# Designing a minibinder against the PUA domain of glutamate 5-kinase 2

The target was the PUA domain of *Bacillus subtilis* glutamate 5-kinase 2: EGEMILSDDCSRKITNGQSSLYLDGVQKIKGKFKSGSVVRLMDSKGTEIGLGIVNYSSVQLQEPEKKKELTNRALID

The starting design was an 84-residue minibinder: SRLVLRQVQRFMREAAAGAPLPIFVMPTESAMESALSEADLEELIREAERLIREVPGLSPENRRALEAQRDILLRVLERVRRRQ

The predicted pose of the binder on its target:
């Protein structure tokens, strides 16, 4: 099982109904998970604010070059 | 409420349209349990199953995302039914 700790700005956007999340909104990744997994999305206070279905593994999301790539591909409105 | 329903429906639209998102977002299970009726959940599940079956060219990644969404909705539906 996995968790993602989100920035306050990103947490607010998700609470207000935004359905997309890019890595620049992710402050910390906890746990190990595979592509296709469901992870808990947490605000900075540790409150669960949503669920994420991830298209990359925890290992991939922590690789510096993949992280940069996904951050730069960021923005689907 | 309307916000929760819109968020779930947006997920479906984005996945079905082939959006290449690194993460698809859902409301919490408790938010869905509180805001969505049994009938809402049943309709959303039918819609997710239809998209999985019928969208041509659905990527394996987005198919898995819709399947995960359906499974979450089924879990919420079971809890709603058990409380009623």
């Amino acid at each position: 099982e996995g968790e993602m700790i989100l920035s306050d700005d990103c947490s607010r956007k998700i609470t207000n109904g935004q359905s997309s999340l890019y890595l620049d909104g992710v402050q910390k990744i906890k746990g190990k998970f595979k592509s296709g997994s469901v992870v808990r999305l947490m605000d900075s206070k540790g409150t669960e604010i949503g669920l994420g279905i991830v298209n990359y593994s925890s290992v991939q999301l922590q690789e510096p070059e993949k992280k940069k790539e996904l951050t730069n591909r960021a923005l689907i409105d | 409420s309307r916000l929760v329903l819109r968020q779930v429906q947006r997920f479906m639209r984005e996945a079905a349209a082939g959006a290449p998102l690194p993460i698809f977002v859902m409301p919490t299970e408790s938010a869905m349990e509180s805001a969505l009726s049994e009938a809402d959940l049943e309709e959303l599940i039918r819609e997710a199953e239809r998209l999985i079956r019928e969208v041509p060219g659905l990527s394996p990644e987005n198919r898995r995302a819709l399947e995960a969404q359906r499974d979450i909705l089924l879990r919420v539906l079971e809890r709603v039914r058990r409380r009623q």

The binder's strand, around residues 23 to 26, made backbone hydrogen bonds with target Leu51 and Ile53 on one side and target Ser19 on the other. Its first helix lay along target Asn16 to Ser19, and its fourth covered target Val38, Leu51 and Ile53.

Every structure and binding outcome here was predicted, not measured. Each trial mutated the best binder so far, called the parent sequence.

## Trial 1: L21P/F24Q

Binder Leu21 and Phe24 made backbone hydrogen bonds to target Asn55 and Ile53, respectively. With L21P/F24Q, predicted binding came out weaker, and the pair was dropped. Both bonds survived, and the proline gained contact with target Ser20 and Tyr22, so these contacts did not explain the decline.

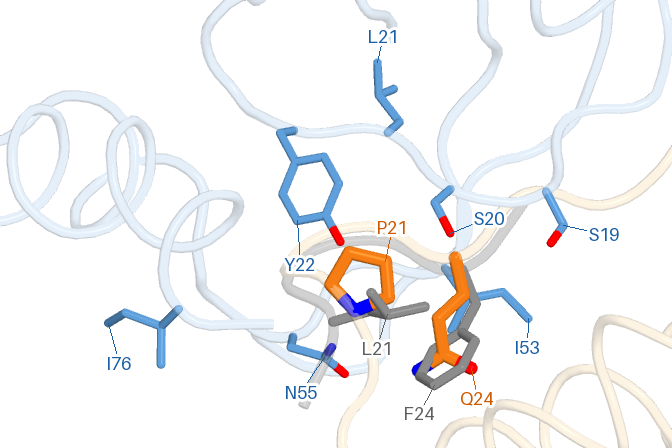
L21P/F24Q near target Ser20, Tyr22, Ile53 and Asn55, with old side chains gray, new ones orange and target residues blue. The close-ups each come from a single predicted structure, whose polar contacts are dashed; the text goes by what most predictions agree on, which may be fewer bonds.

## Trial 2: L21K/E61W

Binder Leu21 bonded to target Asn55 through the backbone, while Glu61, on the fourth helix, only grazed that residue. Our model estimated that L21K/E61W boosted binding, making this the parent sequence. The lysine traded its bond for packing against target Ser20 and Tyr22, and the tryptophan covered target Ile53, Val54 and Asn55. A broad ring plausibly suited that partly hydrophobic surface, though either mutation could have helped.

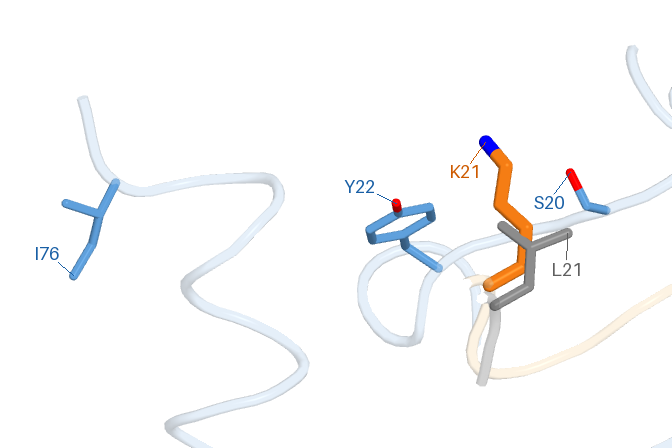
L21K beside target Ser20 and Tyr22.

## Trial 3: L3M/T28I

Binder Leu3 touched target Asn16, and Thr28 lay against target Glu48, Ile49 and Gly50. Relative to the parent sequence, L3M/T28I weakened the predicted association and was discarded. Methionine added target Gly17, and isoleucine kept threonine's partners. Extra hydrophobic bulk beside a glutamate may have been unhelpful.

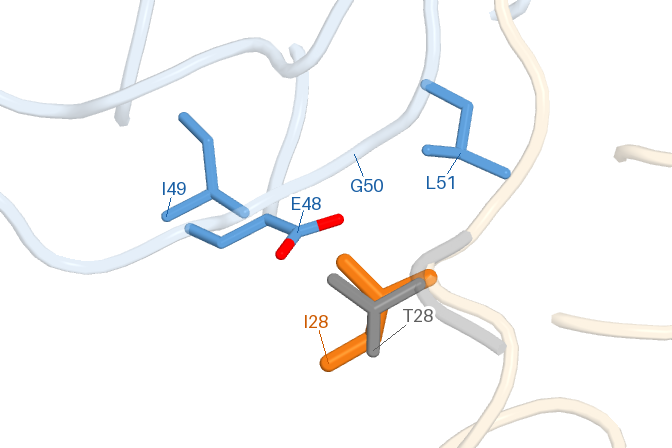
T28I beside target Glu48, Ile49 and Gly50.

## Trial 4: P27N/E29A

Just past the binder's strand, Pro27 brushed target Gly50 and Leu51, and Glu29 brushed target Leu51. With P27N/E29A, predicted binding came out far weaker, and the parent sequence stayed. The variant had no reliable placement on the target. Proline's rigidity may have shaped the strand's exit, but its role was not isolated.

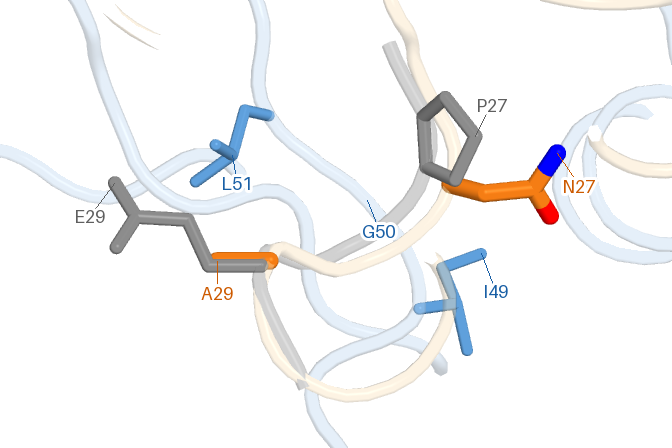
P27N/E29A overlaid on the parent's pose, near target Ile49, Gly50 and Leu51.

## Trial 5: I23F/I72F

Binder Ile23 nestled among target Met4, Leu21, Gly52 and Val54, while Ile72 rested on target Val38 and Leu51. Our model estimated that I23F/I72F greatly diminished binding, so neither was kept. Binder Phe72 retained its partners, but Phe23 shifted toward target Tyr22 and Leu23, losing Met4, Gly52 and its backbone bond to target Leu21. The ring was probably too bulky for that pocket.

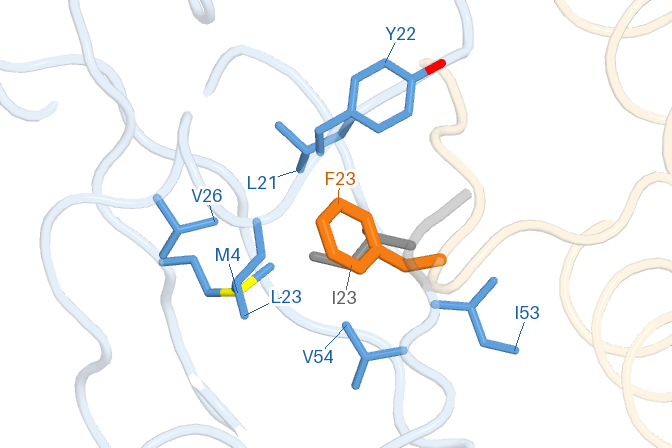
I23F among target Met4, Leu21, Tyr22, Leu23 and Val54.

## Trial 6: V25M/I72Y

Binder Val25 fitted against target Ile14, Ser19, Ser20, Leu21 and Leu41, and Ile72 against target Val38 and Leu51. Relative to the parent sequence, V25M/I72Y sharply weakened the predicted association and was rejected. Tyrosine kept its contacts, whereas methionine lost both serines, including a backbone bond to Ser19. Short, strand-favoring valine may have fitted better, although this trial and the previous one also shared an aromatic residue at binder position 72.

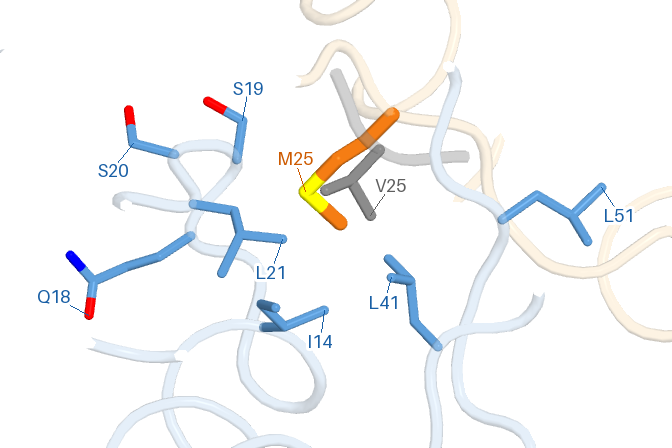
V25M among target Ile14, Ser19, Leu21 and Leu41.

## Trial 7: M26Y

Binder Met26 paired with target Leu51 through the backbone. With M26Y, predicted binding came out far weaker, and methionine stayed. Tyrosine kept the bond and packed against that leucine, but binder Phe11 lost target Ile53 and binder Gln7 lost target Gln18. The stiff ring may have displaced the first helix.

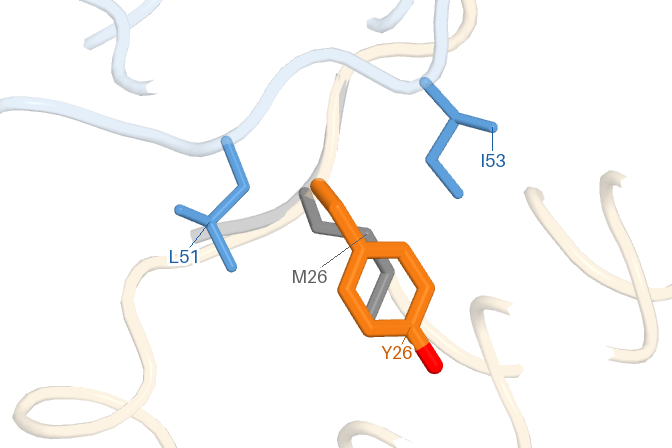
M26Y beside target Leu51 and Ile53.

## Trial 8: F11M/R64Y

Binder Phe11 touched target Ile53, and Arg64 touched target Gly36. Our model estimated that F11M/R64Y left binding about unchanged, so the parent sequence remained. Methionine moved to target Gly17 and Ser19, and tyrosine added a hydrogen bond to the Gly36 backbone. Binder Gln7 lost target Gln18, so gains and losses may have balanced.

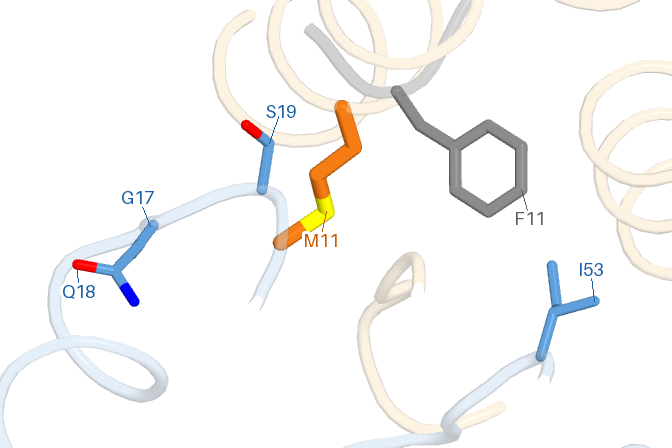
F11M near target Gly17, Ser19 and Ile53.

## Trial 9: R10H/E29G

Binder Arg10 hydrogen-bonded to the backbone of target Gly17 and leaned on Ser19, while binder Glu29 skimmed target Leu51. Relative to the parent sequence, R10H/E29G weakened the predicted association and was set aside. Histidine bonded to target Ser19 instead, and glycine still made little contact. Histidine's shorter reach, or glycine loosening the binder's second helix, could have been responsible.

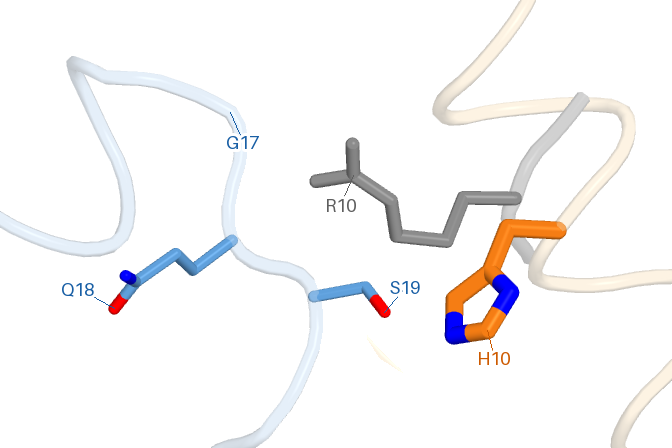
R10H beside target Gly17, Gln18 and Ser19.

## Trial 10: V25E

Binder Val25 sat in the pocket lined by target Ile14, Leu21 and Leu41. With V25E, predicted binding came out far weaker, and valine was retained. No dependable bound arrangement emerged, probably because burying a carboxylate among hydrocarbon side chains strips away its water without offering a compensating partner.

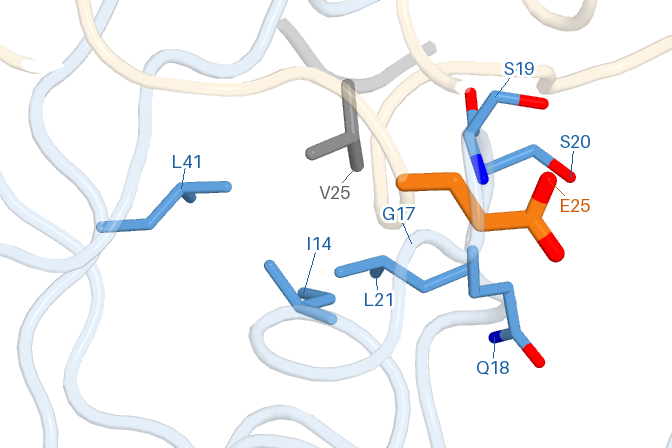
V25E overlaid on the parent's pose, among target Ile14, Leu21 and Leu41.

## Trial 11: I23A

Binder Ile23 contacted target Met4, Leu21, Gly52 and Val54. Our model estimated that I23A left binding essentially unchanged, and it was not adopted. Alanine touched only target Val54, but binder Arg10 and Lys21 gained hydrogen bonds to target Ser19, perhaps compensating. This pocket apparently did not need to be full.

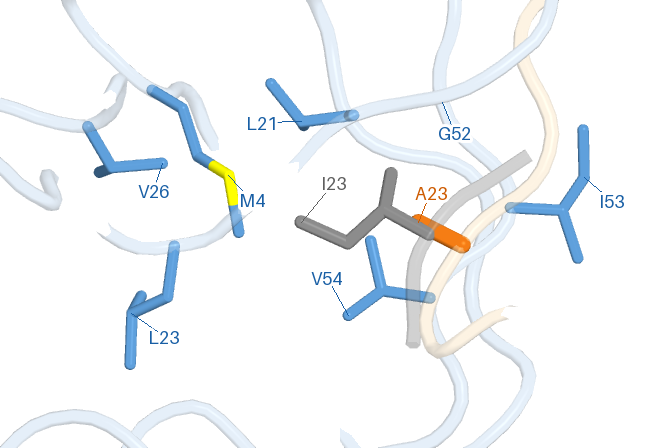
I23A among target Met4, Leu21, Gly52 and Val54.

## Trial 12: K21E/W61L

Binder Lys21 lay against target Ser20 and Tyr22, and Trp61 spanned target Ile53 to Asn55. Relative to the parent sequence, K21E/W61L greatly weakened the predicted association and was dropped. Glutamate exchanged the packing for a backbone bond to target Asn55, and leucine reached only Asn55. Both patches gained in trial 2 had gone, which likely explained the decline.

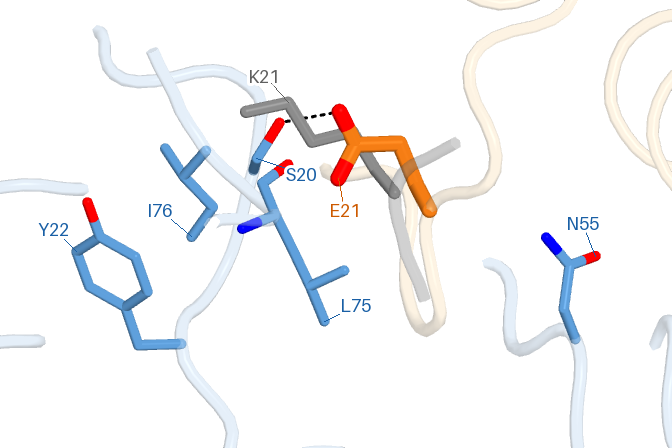
K21E near target Ser20, Tyr22 and Asn55.

## Trial 13: K21G/F24L

Binder Lys21 packed against target Ser20 and Tyr22, while Phe24 paired with the backbone of target Ile53. With K21G/F24L, predicted binding came out weaker, and the parent sequence stood. Leucine preserved the pairing, but glycine merely grazed target Asn55. Lost packing, a floppier loop or the missing ring could each have contributed.

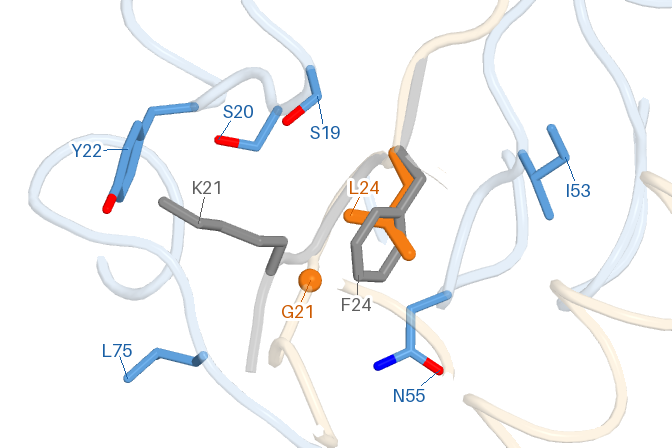
K21G/F24L near target Ser20, Tyr22, Ile53 and Asn55.

## Trial 14: Q7A

Binder Gln7 hydrogen-bonded to the backbones of target Ile14 and Gln18 and packed along Gly17 to Ser19. Our model estimated that Q7A diminished binding, so glutamine stayed. Alanine scarcely reached target Gly17, and binder residues 10, 14 and 21 also lost contacts. The glutamine's amide probably helped fasten the first helix to this target loop.

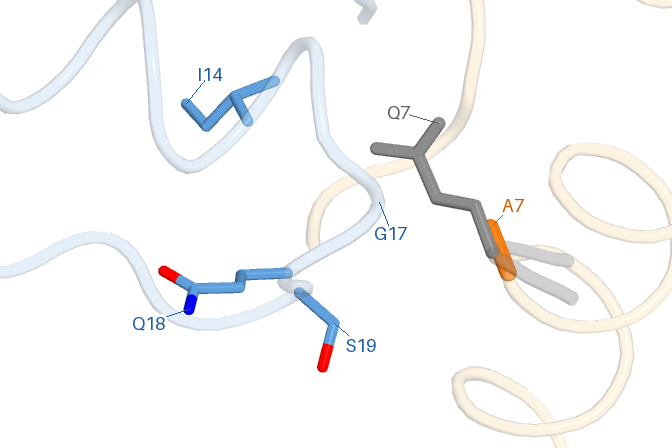
Q7A beside target Ile14, Gly17, Gln18 and Ser19.

## Trial 15: T28K/E29T

Binder Thr28 covered target Glu48 to Gly50, and Glu29 lightly touched target Leu51. Relative to the parent sequence, T28K/E29T weakened the predicted association and was discarded. Lysine bonded to the backbone of target Glu48 but lost Ile49 and Gly50, while the new threonine remained peripheral. A compact residue may have suited position 28 better, even beside a negative charge.

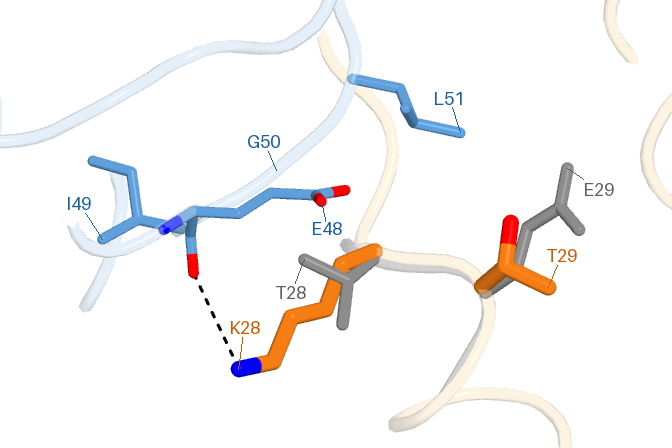
T28K/E29T beside target Glu48, Ile49, Gly50 and Leu51.

## Trial 16: K21P

Binder Lys21 rested on target Ser20 and Tyr22. With K21P, predicted binding came out stronger, and this became the parent sequence. Proline kept both partners, so the benefit may have come from stiffening the loop before the strand. That cast suspicion on F24Q in trial 1, although the background sequence had differed.

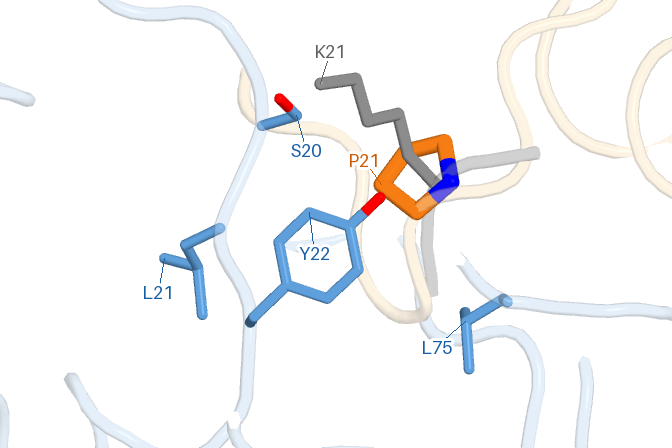
K21P beside target Ser20 and Tyr22.

## Trial 17: F11D

Binder Phe11 packed against target Ile53. Our model estimated that F11D diminished binding, and it was rejected. Aspartate left Ile53 and hydrogen-bonded to target Ser19, while binder Gln7 lost both its bonds to the target backbone. A short, charged side chain probably seated the first helix less well than a hydrophobic one.

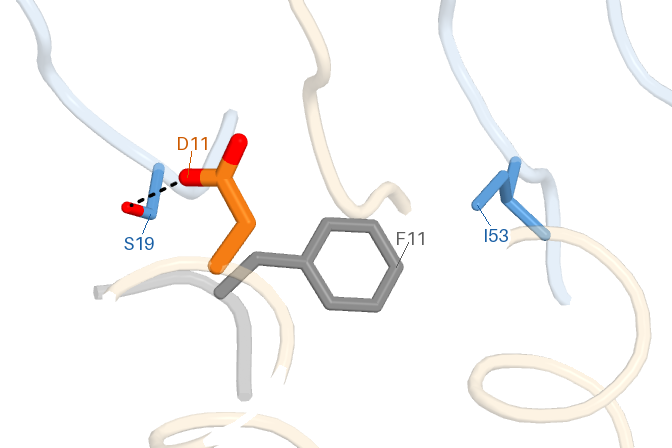
F11D near target Ser19 and Ile53.

## Trial 18: R2N/F11M

Binder Arg2 had no persistent target contact, and Phe11 touched target Ile53. Relative to the parent sequence, R2N/F11M strengthened the predicted association and was carried forward. Asparagine likewise stayed clear of the target, and methionine kept Ile53, so the contacts offered no explanation. Neither mutation could be credited alone, especially as F11M had brought no net gain when paired differently in trial 8.

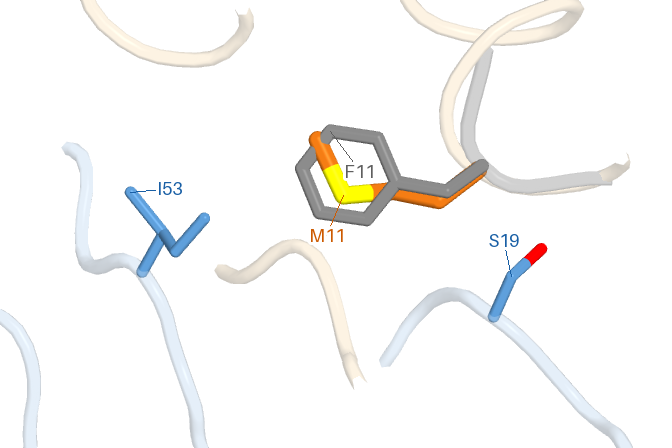
F11M near target Ser19 and Ile53.

## The final design and what the target wanted

The best design carried R2N/F11M/L21P/E61W, had a confidently modelled interface and was predicted to bind far better than the start: SNLVLRQVQRMMREAAAGAPPPIFVMPTESAMESALSEADLEELIREAERLIREVPGLSPWNRRALEAQRDILLRVLERVRRRQ

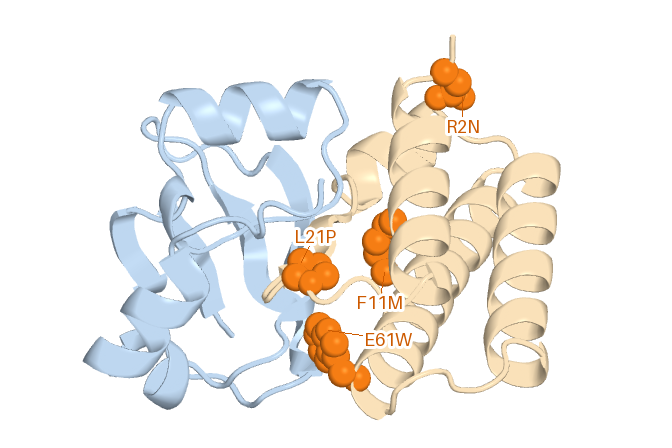
The final complex, with the target pale blue, the binder pale orange and side chains that differ from the start as orange spheres.

The predictions favored a binder strand held by backbone bonds to target Ser19, Leu21, Leu51 and Ile53, with compact, hydrophobic Val25 facing target Ile14 and Leu41. Binder position 23 accepted isoleucine or alanine. Around the strand, they favored rigid proline at binder position 21 against target Tyr22, hydrogen-bonding glutamine at 7, and hydrophobic methionine or phenylalanine at 11. Broad tryptophan at 61, over target Ile53 to Asn55, was also favored, though never tested alone.

The clearest things to avoid in the binder were acidic residues at 11 or 25, tyrosine at 26 and shortening Gln7. Evidence from paired mutations also argued against larger residues at 23, 25, 28 or 72, and against replacing Phe24 or Pro27.